A minibinder for a Flavobacterium GreA/GreB transcription elongation factor

The surface covered by this binder runs across the target's helices and onto its neighbouring strands and loops, mixing hydrophobic side chains with charged ones. The target is a GreA/GreB transcription elongation factor from Flavobacterium, and the binder is a helical minibinder of 69 residues.

Target sequence: MRRQSIIEAVIDKQKEFLKTLVKSVSQYKVASDIDEDDTIDPEDFSHQTEAKEMQLRLEEHLKEEEIKLSKLEKSIDNEKLLRIIISDKTILLLGISIPKFEIDSKICIGISETAPIFQKINSLTIGDEFRILQSDEKVLSIL

Starting binder: GIEEYIKELEEAVKKGSPMAKFLLSLLKPLLQYVAGLDEDVWSADIRRLYSDIISMVESFLERYRKKNQ

Predicted complex (target, then binder):
Amino acid sequence: MRRQSIIEAVIDKQKEFLKTLVKSVSQYKVASDIDEDDTIDPEDFSHQTEAKEMQLRLEEHLKEEEIKLSKLEKSIDNEKLLRIIISDKTILLLGISIPKFEIDSKICIGISETAPIFQKINSLTIGDEFRILQSDEKVLSIL
Amino acid sequence: GIEEYIKELEEAVKKGSPMAKFLLSLLKPLLQYVAGLDEDVWSADIRRLYSDIISMVESFLERYRKKNQ
Repeated sequence: MRRQSIIEAVIDKQKEFLKTLVKSVSQYKVASDIDEDDTIDPEDFSHQTEAKEMQLRLEEHLKEEEIKLSKLEKSIDNEKLLRIIISDKTILLLGISIPKFEIDSKICIGISETAPIFQKINSLTIGDEFRILQSDEKVLSIL
Repeated sequence: GIEEYIKELEEAVKKGSPMAKFLLSLLKPLLQYVAGLDEDVWSADIRRLYSDIISMVESFLERYRKKNQ
């Protein structure tokens, strides 16, 4: 399995996720505006403020997911930006968080630098054993 | 847990709630990220996204239950 083929499959999945998130974020504002005209209760006014804060947080998450897509595109030829560890049942992308999916009967998982397990996975070499997804795994290759 | 939230949101969708439909559309993709993963695999940004979406769901369900008592 080639590095470029893996990253291209991940880019396709990330694009699908981005489309879903964009649609949900834009429709959230329409739904919350419908609810804000129900009453003139001060408690309802406070909930409108919470809804707008949550919308802003969702927009921040959308920007973070767009940055991930750019990182993936740049990583095709840059192993320092994104390392790929292949084991019996998994493909691990070190340096990014992505939606989990299946490629060629393996589960593809993103492990970003902020994940608690990152330092352990980043220290692995070929032949090392580790545990993930309640499965004992062995490193077969590093791309 | 999250399965109970999905069941409550699905009931609200059956009763015509457009907000419940939107929350399900956020919650289901989130499960693709986290289902079956131990929390030591979760990144900080996924933990924040999870917390933010769950907070929105809890806030909606609290108001929804109050309206429909």

At the start, the binder's second and third helices lay mainly against the target's helices, while the loop between them reached the strands and loops. Every structure and outcome here came from computation, with no experimental confirmation. In each round, a script edited the running best, and the variant was compared with it.

1. We began with D40F+M56Q, and relative to the running best, predicted binding deteriorated. In the binder's loop, Phe40 reproduced what Asp40 had done, resting on the target's Pro116 and hydrogen bonding to Ile117 backbone to backbone. In the third helix, Met56 had touched the target's Tyr28, Met54 and Leu58, whereas Gln56 reached only Met54. A polar amide probably suited that greasy patch less well, though the edits were not separated. The starting design stayed.

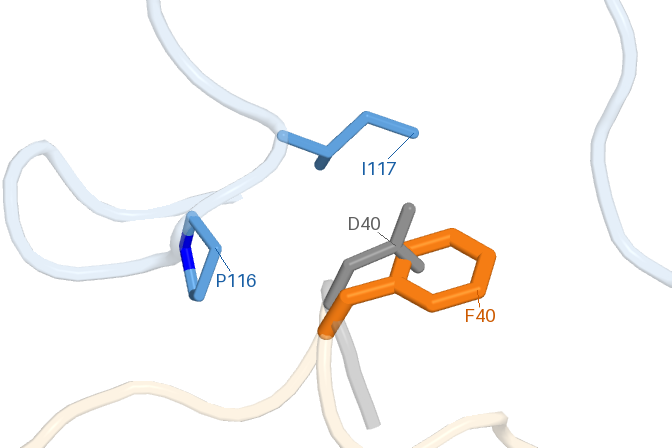
D40F beside the target's Pro116 and Ile117, with the old side chain gray, the new one orange and target residues blue. Throughout, dashed lines are the polar contacts of just the one model drawn; the text goes by what most predictions agree on, which may be fewer bonds.

2. The consequence of M19Y+I46P+R63M was greatly weakened predicted binding. Met19 had lain against the target's Tyr28, Ala31 and Ser32, Arg63 against His47, and Ile46 had only grazed the surface. The variant could not be placed reliably, so its contacts are unknown. Proline lacks the backbone NH used in helical hydrogen bonds and may have disturbed the third helix, but either other edit could have contributed. All were dropped.

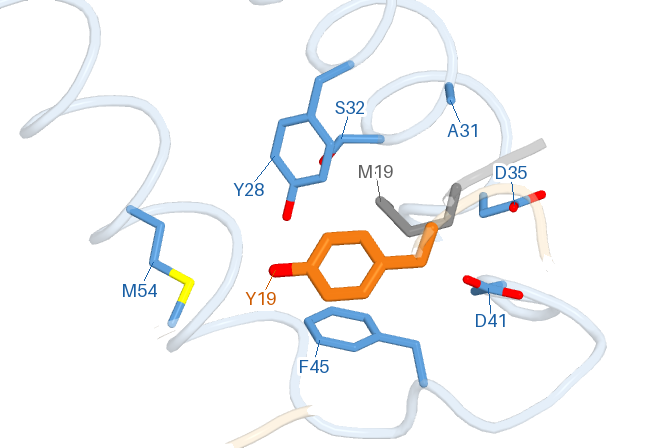
M19Y with the target's Tyr28, Ala31 and Ser32 among the residues shown.

3. Variant D38S+R48G had an expected affinity similar to the running best. Ser38 gave up the hydrogen bond from Asp38 to the target's Gln134, and Gly48 gave up the salt bridge from Arg48 to the target's Glu64. Such polar pairs compete with water, which may explain why losing them mattered so little. The starting design remained in place.

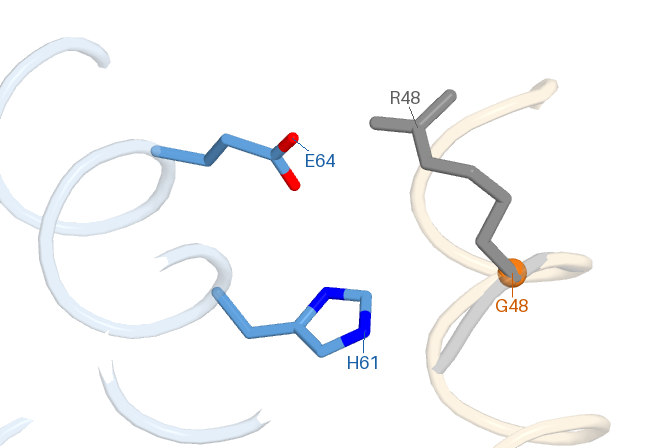
R48G near the target's His61 and Glu64.

4. With V41E+S43G, modelled binding improved. Val41, in the loop, had touched the target's Ile132; Glu41 also reached Ile117 and hydrogen bonded to the backbone of Leu133. Gly43 surrendered serine's hydrogen bond to the target's Ser97, which the binder's Ile46 now touched. The binder's Asp45 also drew away from the like charge of Glu64, while its Leu37 lost Lys100 and Ile109. Longer reach at 41 or a more pliable loop could have helped. This became the running best.

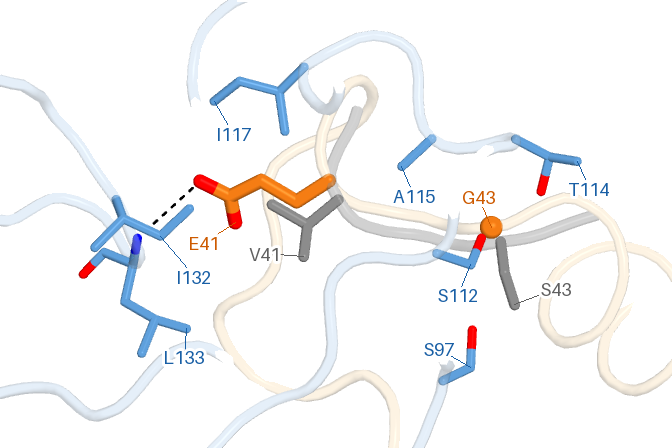
V41E and S43G among the target's Ser97, Thr114, Ile117, Ile132 and Leu133.

5. The result of G1S+E41L was preserved binding in the prediction. Position 1 stayed clear of the target. Leu41 lost glutamate's hydrogen bond to the target's Leu133, but kept Ile117 and Ile132 and added Ile111. Other small gains and losses occurred around the interface. Apparently position 41 did not require a charge, and extra hydrophobic contact may have replaced the bond. We continued with the round 4 design.

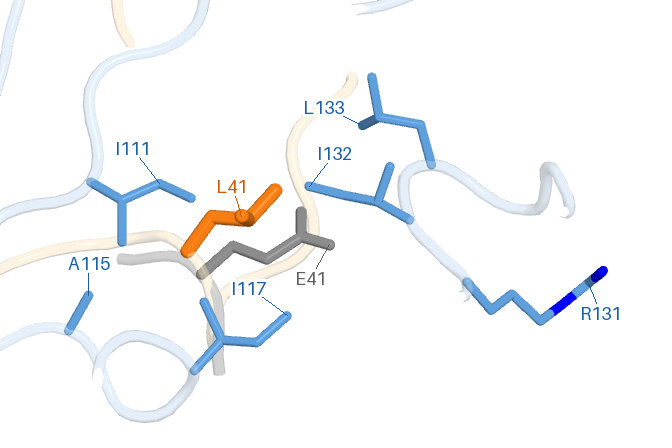
E41L beside the target's Ile111, Ile117, Ile132 and Leu133.

6. For P29L+I46V+L49F, computed affinity was higher than for the running best. Pro29, in the second helix, had by now only brushed the target's Thr20; Leu29 settled against Phe17, Thr20 and Leu21. From the third helix, Phe49 kept leucine's contact with the target's His61 and added Phe17, while the smaller Val46 eased off Ser97. Covering Phe17 with hydrophobic groups from both helices is a plausible explanation, although no edit was tested alone. All three were carried forward.

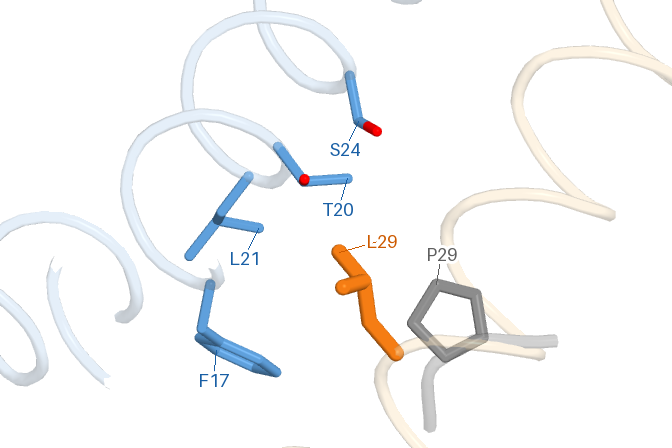
P29L facing the target's Phe17, Thr20, Leu21 and Ser24.

7. Under Q32R+D40W, predicted binding deteriorated. Gln32 had hydrogen bonded to the target's Lys13. Arg32 lost that bond and brought a positive charge into a lysine-rich neighbourhood, although it kept its hold on Pro99 and Lys100. Trp40, like phenylalanine earlier, found no partners beyond the target's Pro116 and Ile117. Either the lost bond or a large ring left poorly buried might have been responsible. Neither edit was kept.

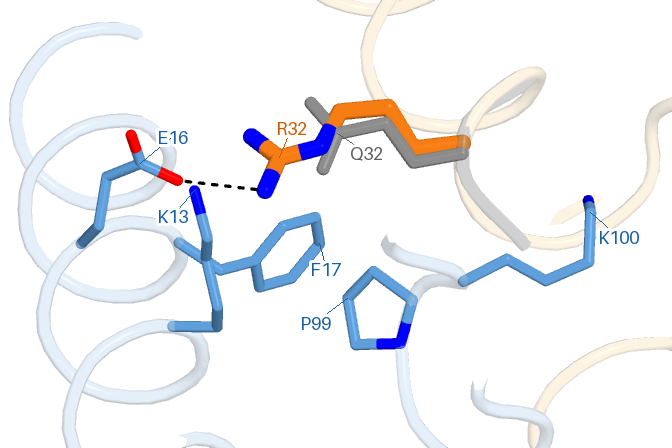
Q32R near the target's Lys13, Phe17, Pro99 and Lys100.

8. The outcome of L29D+Q32M+F49R was much weaker modelled binding. Asp29 let go of the target's Phe17 and Leu21 and scarcely met Thr20, and Met32 lost Lys13 and Pro99. Arg49 left Phe17 to form salt bridges with the target's Glu64 and Glu65, but also approached the like charge of Lys68. The likely lesson is that new ion pairs could not make up for uncovering a hydrophobic patch. The round 6 design stayed.

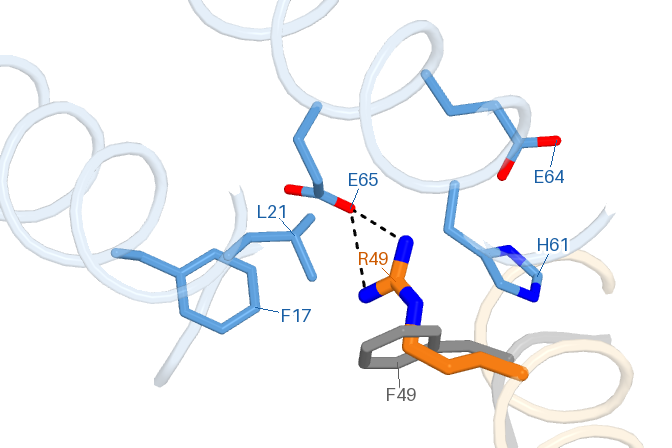
F49R among the target's Phe17, His61, Glu64 and Glu65.

9. Variant L37V+S55F showed higher expected affinity. In the loop, Val37 kept leucine's contact with the target's Leu133 but no longer reached Lys100, and the binder's Asp38 regained a hydrogen bond to Gln134. Ser55 had made no lasting contact, whereas Phe55 lay against the target's Met54. Aromatic rings pair well with methionine, so this extension of the third helix's footprint may have been the gain, though Val37 could share the credit. This became the running best.

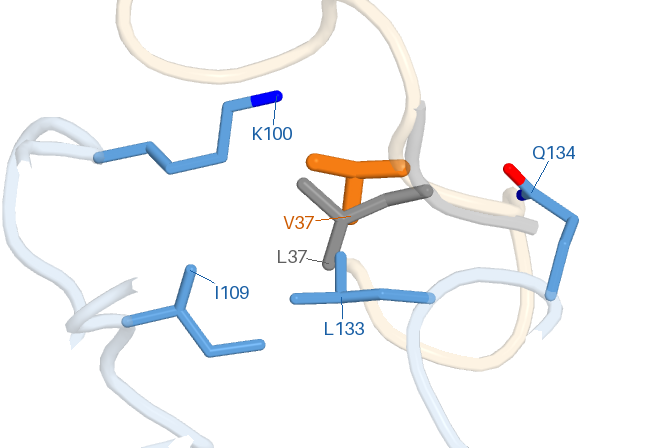
L37V beside the target's Lys100, Ile109, Leu133 and Gln134.

10. With K7R+V13A, computed binding persisted essentially unchanged. Both positions lie in the binder's first helix, and neither engaged the target before or after, which fits the result. We kept the round 9 design.

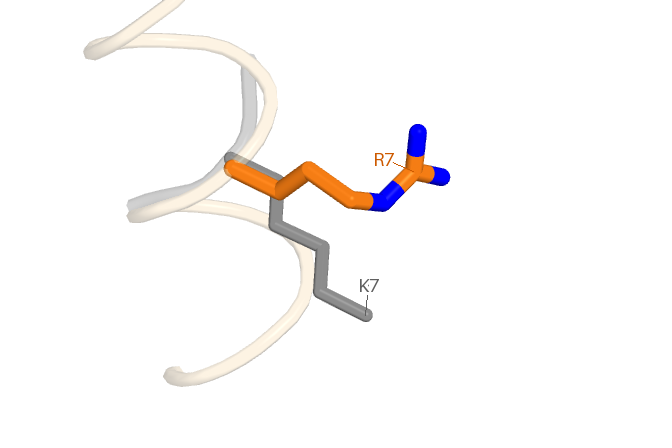
K7R, with no target residue close enough to be drawn.

11. The consequence of D38P+S59E was preserved predicted binding. Pro38 exchanged aspartate's hydrogen bond to the target's Gln134 for nonpolar contact with Leu133 and Gln134. Ser59 had been out of contact, and Glu59 came near the target's Glu50, a like charge. Either these effects were small or they offset each other. The running best stood.

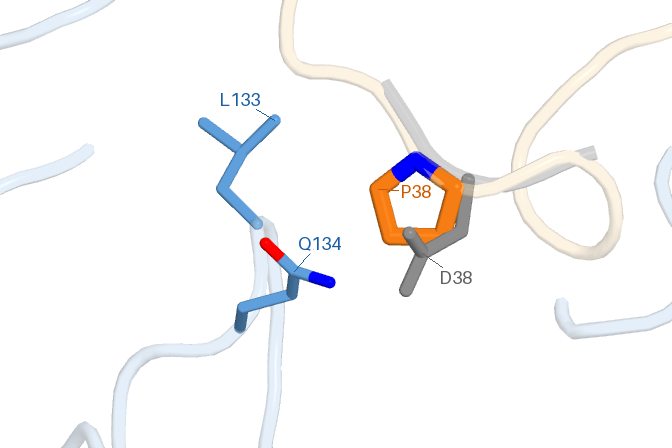
D38P next to the target's Leu133 and Gln134.

12. For S25M+Q32A+Y33W, modelled affinity was far lower. The binder's Tyr33 had nestled among the target's Phe17, Glu65, Ser97, Ile98 and Pro99, hydrogen bonding to Glu65 and Lys68. Trp33, bulkier and without the hydroxyl, touched only Glu65 and Pro99. Ala32 lost glutamine's bonds to the target's Lys13 and Lys100 and its contact with Phe17, while Met25 traded a hydrogen bond to Ser24 for packing there and on Thr20. The binder's Phe49 also left Phe17, suggesting that this whole cluster had loosened. The variant was discarded.

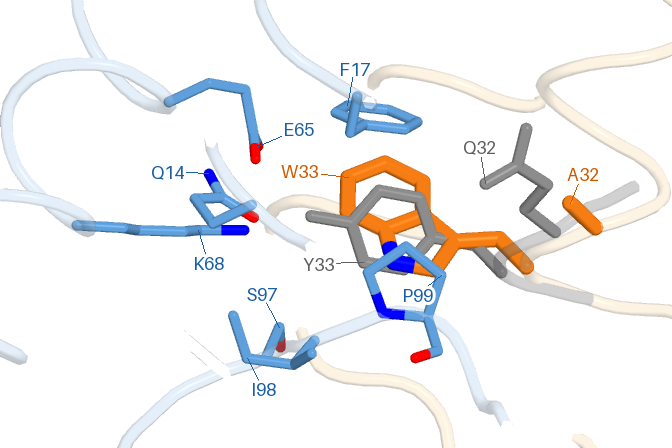
Y33W and Q32A with the target's Phe17, Glu65, Lys68, Ile98 and Pro99.

13. After K14A+A35E+A44D, predicted binding stayed about where it was. Position 14 lay away from the interface. Glu35 and Asp44 kept the alanines' hydrogen bonds to the target's Lys100 and Thr114, respectively, and Asp44 still leaned on Thr114. Those bonds use the binder's backbone, which probably explains the tolerance. Nothing was carried forward.

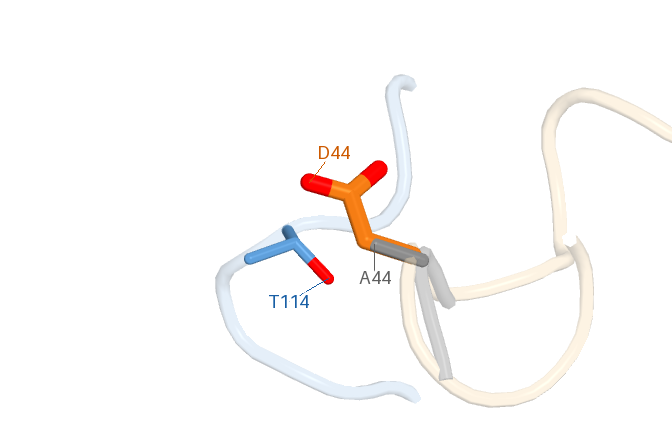
A44D beside the target's Thr114.

14. The result of A35E+D38P+N68H was, again, preserved binding in the model. Glu35 held the backbone bond to the target's Lys100, Pro38 touched Gln134 without hydrogen bonding, and position 68 remained out of contact. Serine and proline had now both stood in for Asp38, so its bond appeared dispensable. The running best was unchanged.

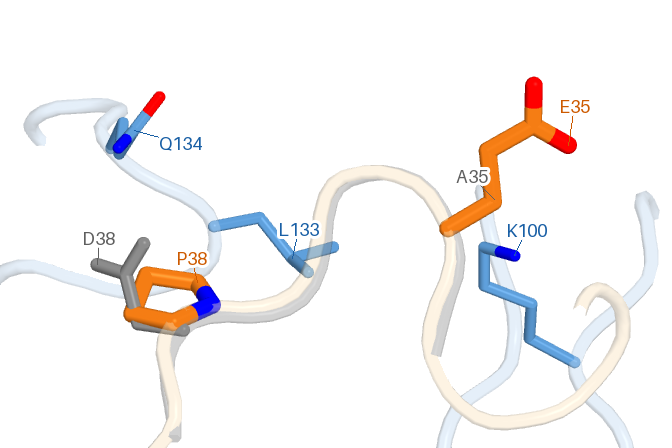
D38P and A35E near the target's Lys100, Leu133 and Gln134.

15. Variant L31M+A44D had similar computed affinity. Neither leucine nor methionine at 31 held on to the target, and Asp44 behaved like alanine at the target's Thr114. A salt bridge appeared between the binder's Arg63 and the target's Glu50, without evident benefit. The round 9 design stayed.

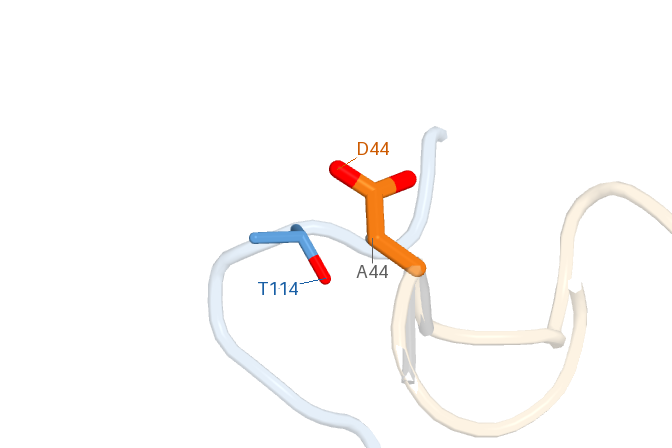
A44D and the target's Thr114.

16. With P18A+A44D, expected binding held level with the running best. Pro18 had been clear of the target, and Ala18 merely skimmed its Ala31, while Asp44 again retained Thr114. The binder's Ser59 and Arg63 both picked up the target's Glu50, but these outlying polar contacts seemed to add little. Neither edit was adopted.

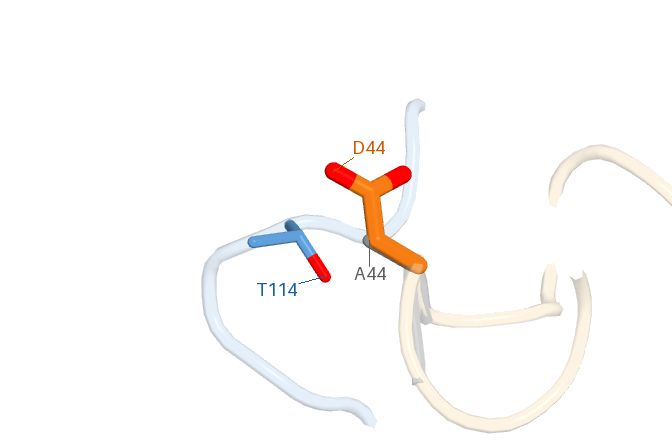
A44D at the target's Thr114.

17. The consequence of A35G+G43W was sharply weakened predicted binding. Gly35 kept the backbone bond to the target's Lys100. Gly43 had sat lightly by the target's Ser97, Ser112, Thr114 and Ala115, and Trp43 pressed against Ile111 and Ala115. Meanwhile the binder's Gln32 lost Lys13, Tyr33 lost Ser97 and Val37 lost Leu133. The large ring may have levered the loop out of position, though added flexibility at 35 cannot be excluded. The running best stood.

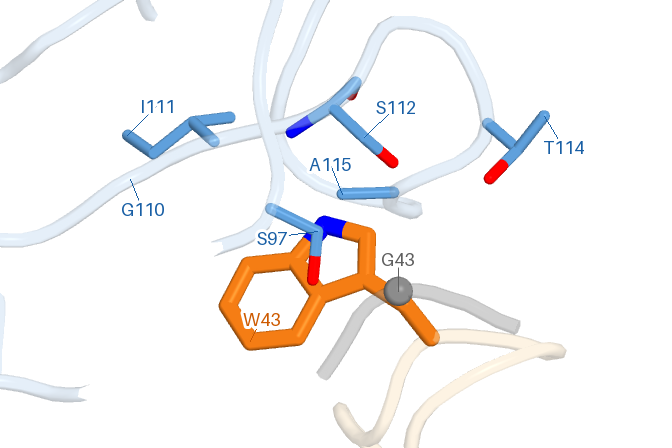
G43W among the target's Ser97, Ile111, Ser112, Thr114 and Ala115.

18. For M19L+D45A, modelled affinity was lower. Leu19 kept the target's Tyr28 and Ala31 but fell short of Ser32, which methionine had reached. Asp45 had formed a salt bridge with the target's Lys68 and a hydrogen bond with Ser97, and Ala45 could make neither. Either loss could have accounted for the decline, and the edits were dropped.

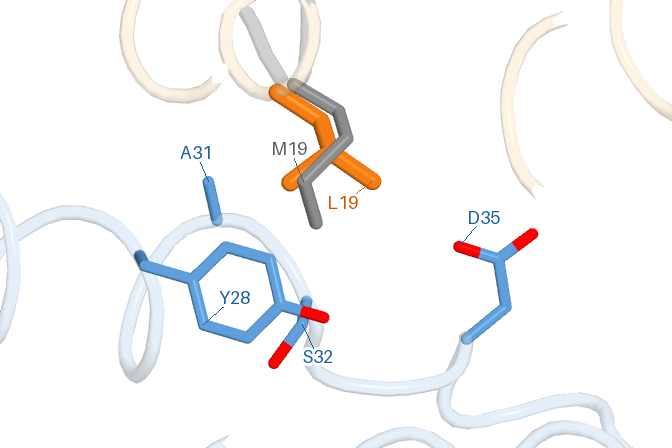
M19L facing the target's Tyr28, Ala31, Ser32 and Asp35.

The overall best was therefore the round 9 design, carrying P29L+L37V+V41E+S43G+I46V+L49F+S55F. It had a confidently modelled interface and was predicted to bind far better than the starting design.

Final binder: GIEEYIKELEEAVKKGSPMAKFLLSLLKLLLQYVAGVDEDEWGADVRRFYSDIIFMVESFLERYRKKNQ

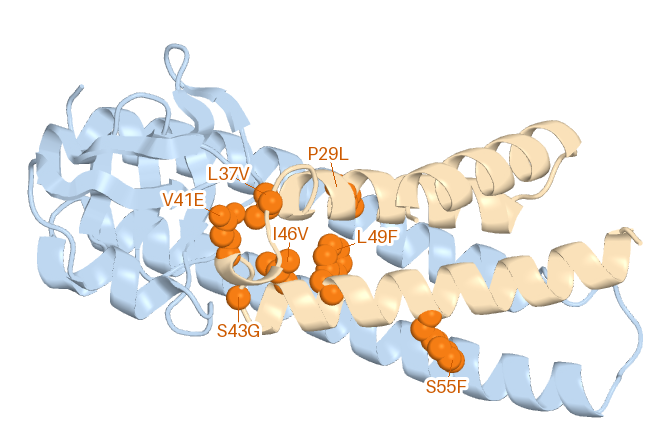
The whole final complex, with the target pale blue, the binder pale orange and side chains that differ from the start as orange spheres.

So what does this target want? Since edits always came in groups, the answer for each position is an inference. The predictions favor hydrophobic cover for the target's Phe17, from binder Leu29 and Phe49, with Tyr33 and Gln32 adding both packing and hydrogen bonds. They favor binder Phe55 and Met56 around the target's Met54, Met19 along its Tyr28, and Asp45 facing its Lys68.

In the binder's loop, they favor glycine at 43, and glutamate or leucine at 41 to reach the target's Ile117 and Ile132. Positions 35 and 44 bond through the backbone and accepted acidic side chains, while the polar contacts at 38 and 48 seemed optional. The predictions argue against charges at 29 and 49, replacing Gln32, tryptophan at 33 or 43, aromatic rings at 40, glutamine at 56 and proline at 46.